# Mutational analysis of a nanobody against an eL8-family protein

The target is a ribosomal protein eL8/eL30/eS12/Gadd45 domain-containing protein from Gemmatimonadota.

Target sequence: MKKVLSLIGLGYRAGNVSIGVERVRDDLRAGRTYCVVVAEDASTRAHDKAVRLAIARGIPVIRGPSAQVLGAELGKPPVMVVGMRDRGLTDGILSLELEAVRR

Starting nanobody, numbered sequentially along the chain: QVQLVESGGGSVQAGGSLRLSCAASGRTEDILFYAWFRQAPGKERENVAVIFRASDITYYAESVKGRFTISRDNAKNTVYLQMNSLKPEDTAVYYCAAYVVRLDSSGRARFQAYWGQGTQVTVSS

Folding the sequences together gives this model.
């Protein structure tokens, strides 16, 4: 989780992270999103439209940390969903997720 | 490689219930999440529900919230869709999908979907 969070932070500083449901959906429709990371918190209503669009387009959806932790990494209030616009960072995130799933 | 087999479809009157099952086999340990989709005649396939394999996170299409429940049994590698209060507009072929992360020959992680054959659900008024 900390390693995934670090990759998200790196992507954000490079201008390659979409923040929030509407920005993520816009980038998904434009074909710019390589994966979507969602906060682990209980409520899914605020971001379900972005998640379901990603799934319909074959874009991976990864469970992230809490919205508060995700927001803090980005220097923002709590963030429920982000989109990664960088393939290399996405490859790193997916590799970490594969290790976690196989445990 | 993952194989998916749906079952539980059929015909029912409006207001009735059905439970769909989807049994996964093969490299099921690589599955990140399962989804149910449906496709009515002449319409695009739409996502109905999603469940993560390693957590209790679920998502639902607005049109089915409160009526449909997705669940899983990881010991059996099976995902379920409980459909209550069925309406004629729920008539469709329902597909199970499993979304897998795998490493390609260059060592890069890739994301791939596997699909079942579909099961018909018909709701008469």
């Amino acid at each position: 989780m900390k390693k995934v969070l670090s990759l998200i932070g790196l992507g954000y500083r490079a201008g390659n992270v979409s923040i929030g449901v509407e920005r993520v959906r816009d980038d998904l429709r434009a074909g710019r999103t390589y994966c979507v990371v969602v906060a682990e918190d209980a409520s899914t209503r605020a971001h379900d439209k972005a998640v379901r669009l990603a799934i319909a387009r074959g874009i991976p959806v990864i469970r992230g940390p809490s919205a508060q932790v995700l927001g803090a990494e980005l220097g923002k209030p709590p963030v429920m969903v982000v989109g990664m616009r960088d393939r290399g960072l996405t490859d790193g995130i997916l590799s970490l997720e594969l290790e976690a799933v196989r445990r | 490689q993952v194989q998916l087999v749906e079952s539980g479809g059929g015909s029912v009157q409006a207001g009735g219930s059905l439970r769909l099952s989807c049994a996964a086999s093969g490299r099921t340990e690589d599955i990140l999440f399962y989804a149910w989709f449906r496709q009515a005649p002449g319409k695009e396939r739409e996502n109905v529900a999603v469940i993560f394999r390693a957590s209790d996170i679920t998502y639902y299409a607005e049109s089915v919230k409160g009526r449909f429940t997705i669940s899983r049994d990881n010991a059996k590698n099976t995902v379920y869709l409980q459909m209550n209060s069925l309406k004629p507009e729920d008539t469709a072929v329902y597909y199970c999908a499993a979304y897998v992360v795998r490493l390609d020959s260059s060592g890069r992680a890739r994301f791939q979907a596997y699909w079942g054959q579909g099961t018909q659900v018909t709701v008469s008024s």

All structures and binding outcomes described here come from computation, and none has been measured experimentally.

## 1. Ala109→Thr

Ala109, in the binder's CDR3, rests against Leu94 and Ser95 on a target helix. For the Ala109→Thr mutant, binding probably deteriorates sharply, so the starting design remains the incumbent, the best design so far. No reliable binding geometry emerges. Threonine adds a branch and a hydroxyl, either of which may fit poorly against the target leucine.

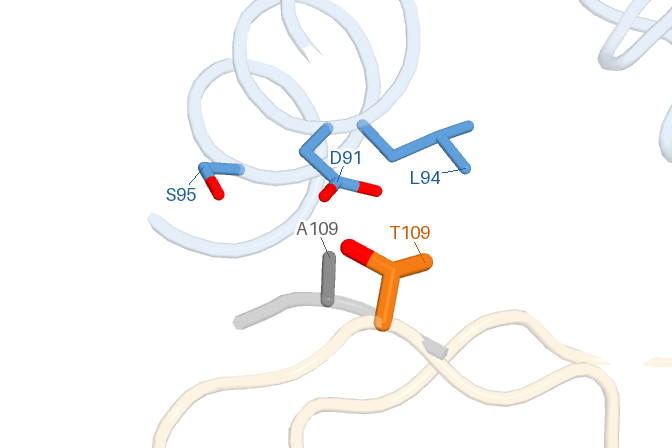
Ala109→Thr beside target Asp91, Leu94 and Ser95, with the old side chain in gray, the new one in orange and target residues in blue. The close-ups each come from a single predicted structure, whose polar contacts are dashed; a bond that most other predictions lack is treated as absent in the text.

## 2. Leu103→Lys

Leu103 of CDR3 makes a hydrophobic contact with target Leu98. Leu103→Lys probably leaves the nanobody binding far less tightly, and it is discarded. The mutant cannot be placed on the target with confidence. A charged lysine is plausibly a poor partner for the nonpolar surface of that leucine.

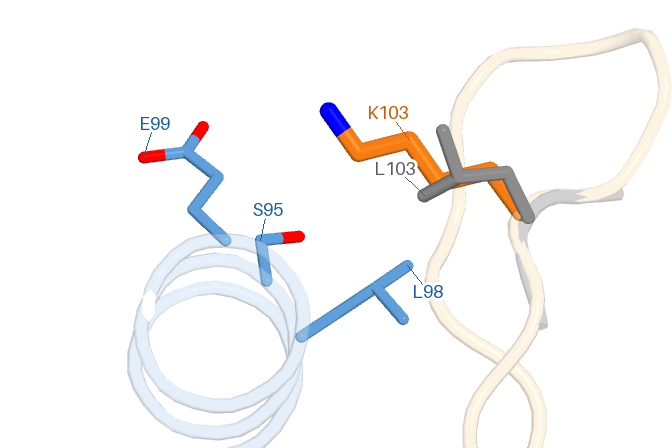
Leu103→Lys with target Ser95, Leu98 and Glu99.

## 3. Phe111→Glu

The ring of CDR3 residue Phe111 covers the target loop formed by Gly58, Ile59 and Pro60. When Phe111→Glu is introduced, predicted binding declines steeply, and the incumbent stands. The new contacts are uncertain, but a carboxylate would be costly to bury against a loop with no positive side chain to offset it.

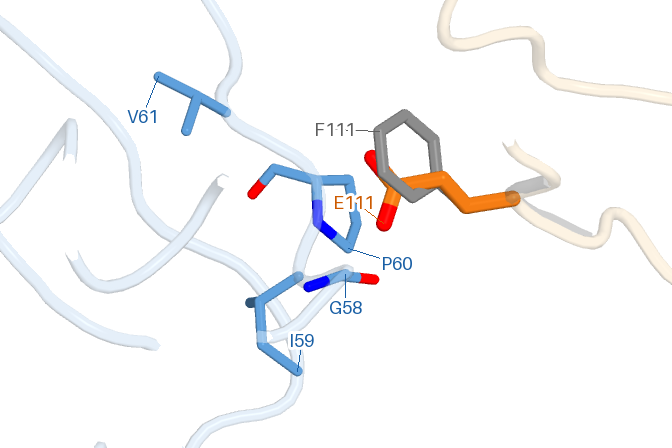
Phe111→Glu, overlaid on the incumbent's pose, with target Gly58, Ile59, Pro60 and Val61.

## 4. Arg110→Asn

Arg110 of CDR3 lies near another positive charge, target Arg87. Given Arg110→Asn, the nanobody is likely to bind much worse, so arginine stays. The mutant yields no dependable complex. The contacts do not explain this result, since removing a repulsion would ordinarily help.

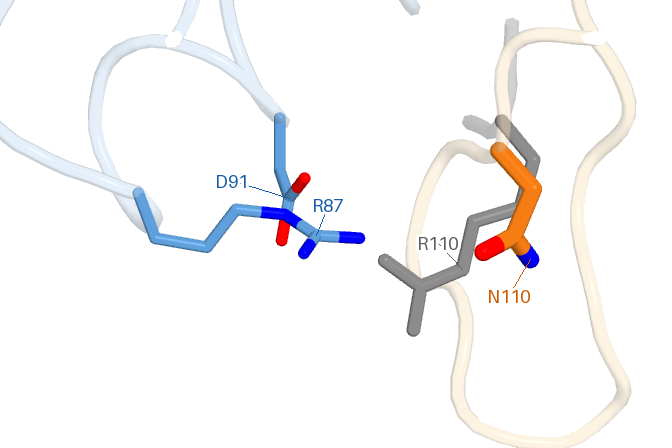
Arg110→Asn near target Arg87 and Asp91.

## 5. Ala109→Pro

This mutation replaces the binder alanine that touches target Leu94 and Ser95. Ala109→Pro is predicted to benefit binding, and the mutant becomes the incumbent. Proline keeps the contact with target Leu94 and meets Asp91 in place of Ser95. Unlike threonine, it adds only nonpolar bulk, and its ring may also hold CDR3 in a shape that suits the helix.

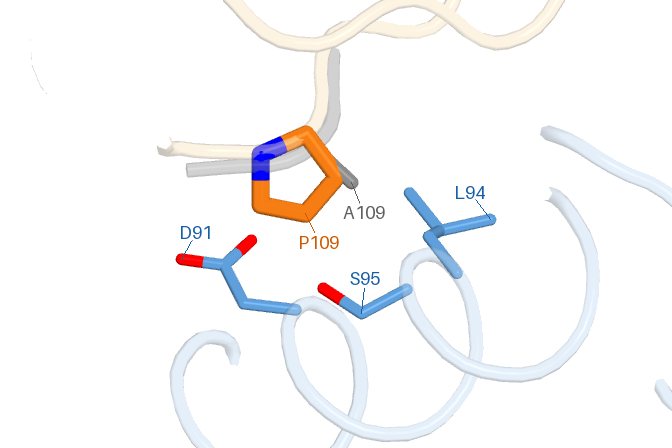
Ala109→Pro beside target Asp91, Leu94 and Ser95.

## 6. Phe52→Ser + Tyr99→Ile + Val101→Thr

Phe52 of CDR2 contacts target Val61. In CDR3, Tyr99 leans on target Ile55, and the binder's Val101 on target Leu94 and Leu98. Built from the incumbent, the triple mutant is predicted to be much the weaker binder and is dropped. Its placement is unresolved. Losing aromatic rings and adding hydroxyls probably erodes hydrophobic packing, although no single mutation can be blamed.

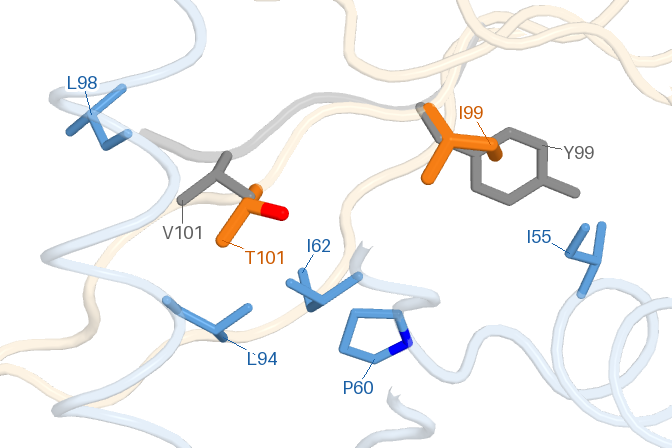
Val101→Thr and Tyr99→Ile, overlaid on the incumbent's pose, with target Ile55, Pro60, Leu94 and Leu98.

## 7. Pro109→Ser

The incumbent's Pro109 sits against target Asp91 and Leu94. For the Pro109→Ser mutant, binding probably deteriorates greatly, and proline is retained. No trustworthy pose is found. Serine is close in size to the tolerated alanine yet fares as threonine does, which suggests that polarity is a liability here even without bulk.

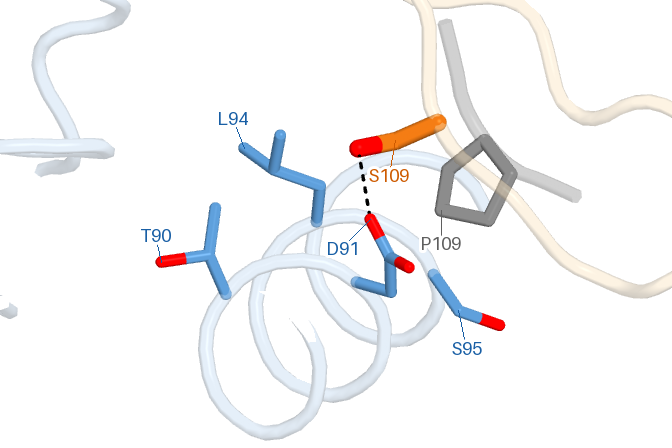
Pro109→Ser with target Thr90, Asp91, Leu94 and Ser95.

## 8. Glu29→Asp + Arg108→Thr + Phe111→Met

Glu29 of CDR1 only grazes target Val101, whereas in CDR3 Arg108 forms a salt bridge with target Asp91 and Phe111 covers the target's Gly58–Pro60 loop. Together the mutations probably leave the nanobody binding far less tightly, and none is kept. The complex is too uncertain to inspect. Loss of the charge pair, of the flat ring or of both could account for the decline.

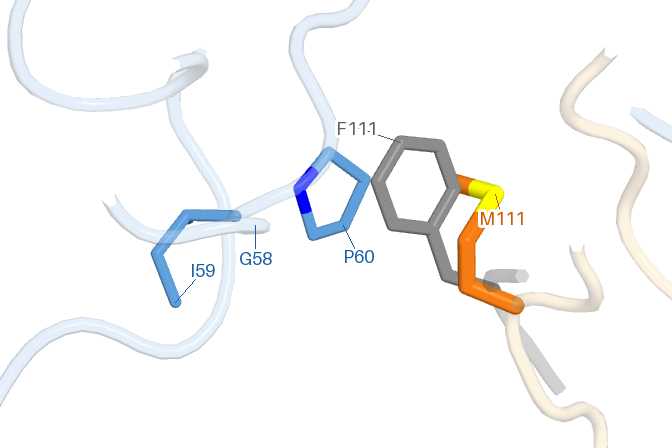
Phe111→Met beside target Gly58, Ile59 and Pro60.

## 9. Phe33→Tyr

Phe33 of CDR1 lies against target Ile55 and Val61. When Phe33→Tyr is introduced, predicted binding improves, giving a new incumbent with both Tyr33 and Pro109.

The ring keeps its partners, and the residue gains a hydrogen bond to the backbone of target Val61, which lies in a strand. Adding a polar anchor without sacrificing packing is the likely advantage. Elsewhere, binder Asn47 exchanges its packing against target Arg52 for a backbone hydrogen bond, while binder Phe37 and Tyr59 lose touch with target Ala56 and Thr44, respectively.

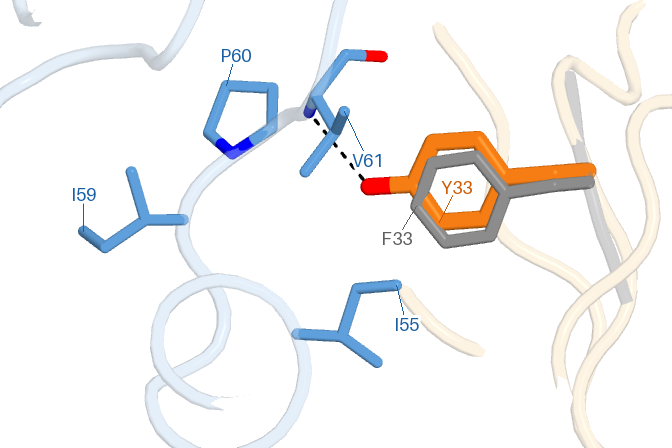
Phe33→Tyr with target Ile55, Ile59, Pro60 and Val61.

## 10. Gln112→Asp

Gln112 of CDR3 has no persistent contact with the target. Given Gln112→Asp, the nanobody is likely to bind about as well as before, and the incumbent is unchanged. Aspartate also finds no partner, which probably explains the indifference. Binder Arg108 no longer lies near the like charge of target Arg87, but this brings no evident gain.

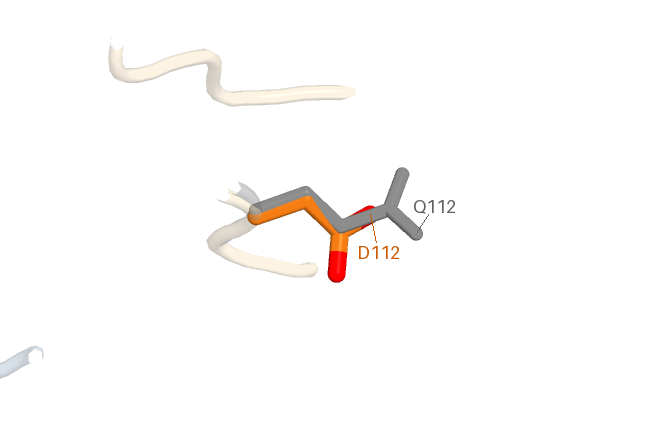
Gln112→Asp, with no target residue near enough to be drawn.

## 11. Phe52→Trp + Leu103→Lys + Phe111→Leu

Binder Phe52 touches Val61 and Arg63 on the target strand, Leu103 meets target Leu98, and Phe111 spans the target's Gly58–Pro60 loop. The combination is predicted to be very harmful to binding and is rejected.

Trp52 preserves the strand contacts, but Lys103 makes no lasting contact and Leu111 reaches only target Pro60. Binder Leu32 also parts from target Val101. Thinner CDR3 packing is a plausible cause, particularly as Leu103→Lys is damaging alone in mutant 2.

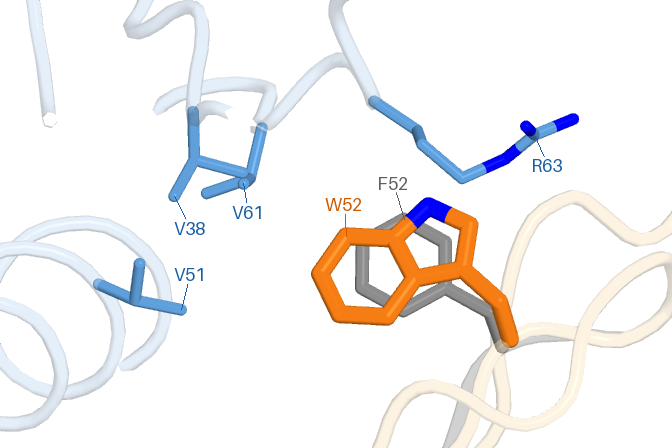
Phe52→Trp among target Val38, Val51, Val61 and Arg63.

## 12. Pro109→Tyr

Here an aromatic residue replaces the binder proline that abuts target Asp91 and Leu94. The Pro109→Tyr mutant is expected to be a far weaker binder than the incumbent and is set aside. Tyrosine keeps those contacts and extends to target Ser95 and Leu98, while binder Glu62 gains a salt bridge with target Arg45. However, binder Leu103 loses its hold on target Leu98, suggesting that the large ring crowds out existing packing.

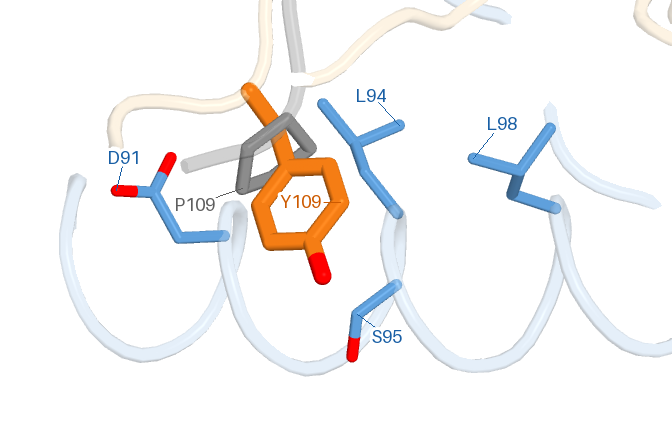
Pro109→Tyr with target Asp91, Leu94, Ser95 and Leu98.

## 13. Tyr33→Trp + Phe52→Trp + Phe111→Ile

Binder Tyr33 contacts target Ile55 and Val61 and hydrogen-bonds to the latter's backbone. Binder Phe52 lies on the same strand, and Phe111 on the preceding loop. For this mutant, binding probably deteriorates severely, and the incumbent stands. No convincing arrangement is obtained. Trp33 lacks the tyrosine hydroxyl, the tryptophans may crowd each other, and Ile111 offers no flat face, but these effects cannot be separated.

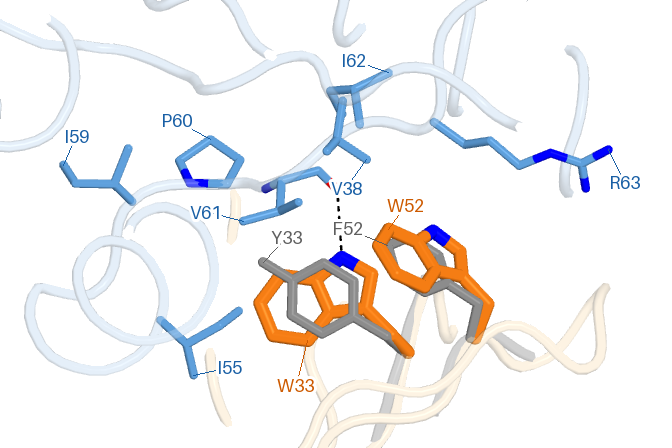
Tyr33→Trp and Phe52→Trp with target residues including Ile55, Val61 and Arg63.

## 14. Glu29→Phe + Pro109→Lys + Phe111→Trp

Binder Glu29 brushes target Val101 and Arg102, Pro109 meets target Asp91 and Leu94, and Phe111 caps the target loop. These mutations probably leave the nanobody binding much less tightly, and they are not carried forward. The new contacts cannot be assigned reliably. Lysine conflicts with the apparent preference for a compact, nonpolar residue at binder position 109, though either new ring may contribute.

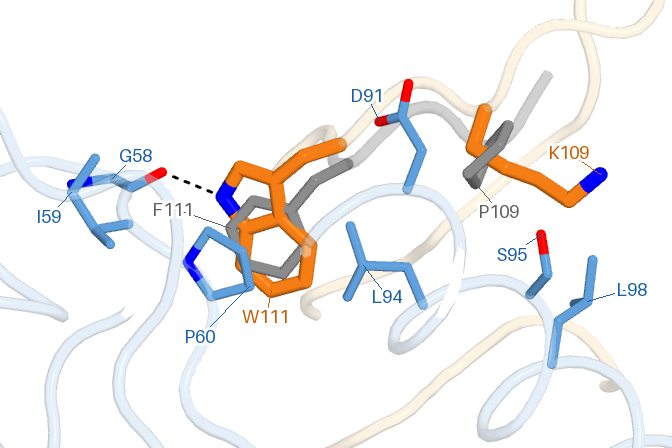
Phe111→Trp and Pro109→Lys with target residues including Gly58, Pro60, Asp91 and Leu94.

## 15. Leu103→Val

This mutation shortens the CDR3 side chain that rests on target Leu98. When Leu103→Val is introduced, predicted binding holds roughly steady, and the incumbent keeps leucine. Valine only just reaches target Leu98. Set beside the lysine result, this suggests that nonpolar character matters more here than the extent of contact.

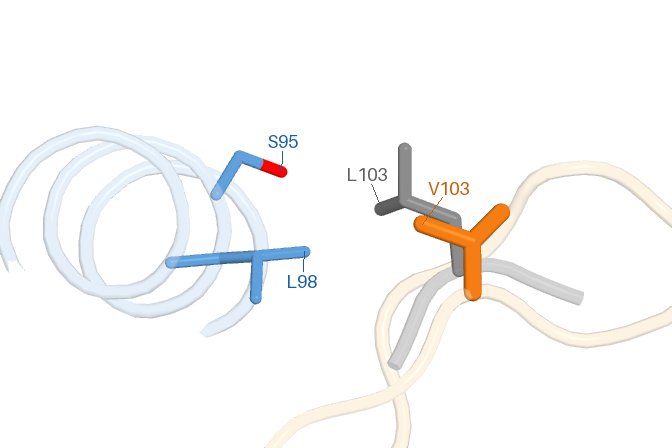
Leu103→Val near target Ser95 and Leu98.

## 16. Tyr59→Leu + Leu103→Arg + Phe111→Tyr

Tyr59 of CDR2 lies across His47, Asp48, Val51 and Arg52 of a target helix, while binder Leu103 and Phe111 cover target Leu98 and the Gly58–Pro60 loop. Given all three mutations, the nanobody is likely to bind far worse, so none is adopted.

Leu59 retains only target His47 and Val51. Arg103 still touches target Leu98 and hydrogen-bonds to Ser95, and Tyr111 keeps the loop contacts. Binder Phe52 loses target Val61, and binder Arg108 is no longer close to target Arg87. Reduced CDR2 packing and a charge at binder position 103 are both plausible causes.

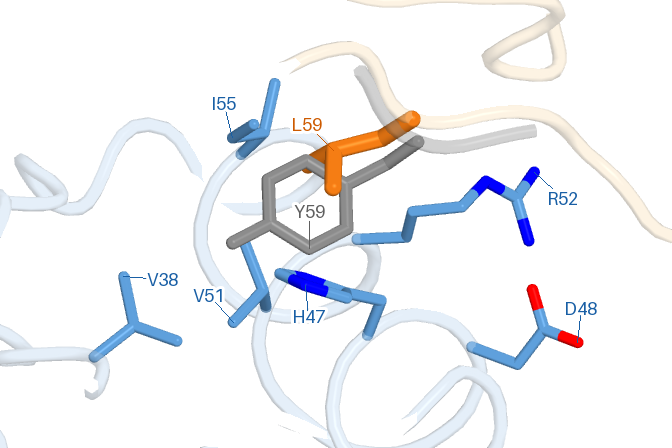
Tyr59→Leu with target residues including His47, Asp48, Val51 and Arg52.

## 17. Asp30→Asn + Ala54→Leu + Ile57→Ala

Asp30 of CDR1 touches target Leu98 and forms a salt bridge with target Arg102. In CDR2, Ala54 has no stable partner, and Ile57 contacts target Glu40 and Arg63. The combination is predicted to benefit binding, and this mutant becomes the incumbent.

Asn30 stays against target Leu98 and replaces the salt bridge with a hydrogen bond. Leu54 now reaches target Ala100 and Val101, while Ala57 keeps only target Arg63. Framework Glu46 gains a salt bridge with target Arg52. The added hydrophobic contact and charge pair may outweigh the losses, but no mutation can be credited individually.

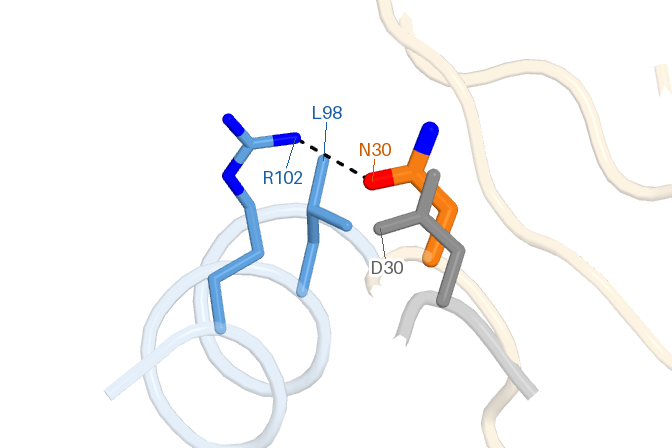
Asp30→Asn beside target Leu98 and Arg102.

## The resulting design and the target's preferences

The best design overall carries Asp30→Asn + Phe33→Tyr + Ala54→Leu + Ile57→Ala + Ala109→Pro. It is predicted to bind far better than the starting nanobody, and its interface is modelled with confidence.

Final sequence: QVQLVESGGGSVQAGGSLRLSCAASGRTENILYYAWFRQAPGKERENVAVIFRLSDATYYAESVKGRFTISRDNAKNTVYLQMNSLKPEDTAVYYCAAYVVRLDSSGRPRFQAYWGQGTQVTVSS

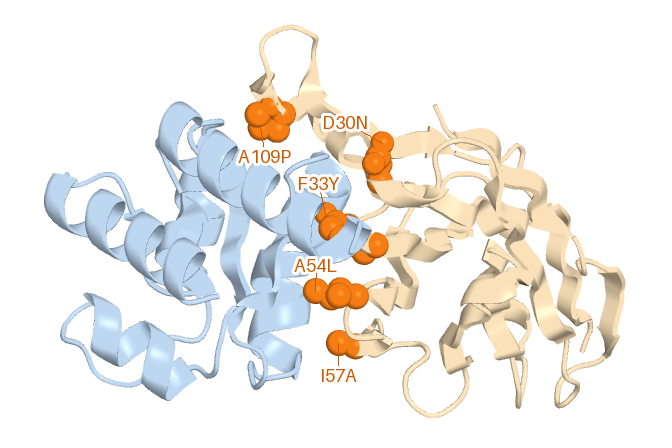
The final complex, with the target in pale blue, the binder in pale orange and side chains that differ from the start as orange spheres.

Along the target helix bearing Leu94 and Leu98, the predictions favor nonpolar CDR3 side chains: valine at binder position 101, leucine or valine at 103, and a compact residue, preferably proline, at 109. Binder Leu32 and Leu54 extend this cover to target Val101. Charged and polar pairs accompany it, with binder Arg108 facing target Asp91 and binder Asn30 facing target Arg102.

Across the rest of the site, the predictions favor aromatic residues. Binder Tyr33 has the clearest support, combining packing with a hydrogen bond to the backbone of target Val61. Binder Phe111 covers the Gly58–Pro60 loop, Phe52 the adjoining strand, and Tyr59 the helix around target Val51, although the evidence for these rings comes mostly from combined mutations.

The predictions disfavor polar or bulky residues at binder position 109, lysine at 103 and glutamate at 111. They also argue for keeping binder Arg110, whose replacement by asparagine is costly despite an apparently unfavorable neighboring charge.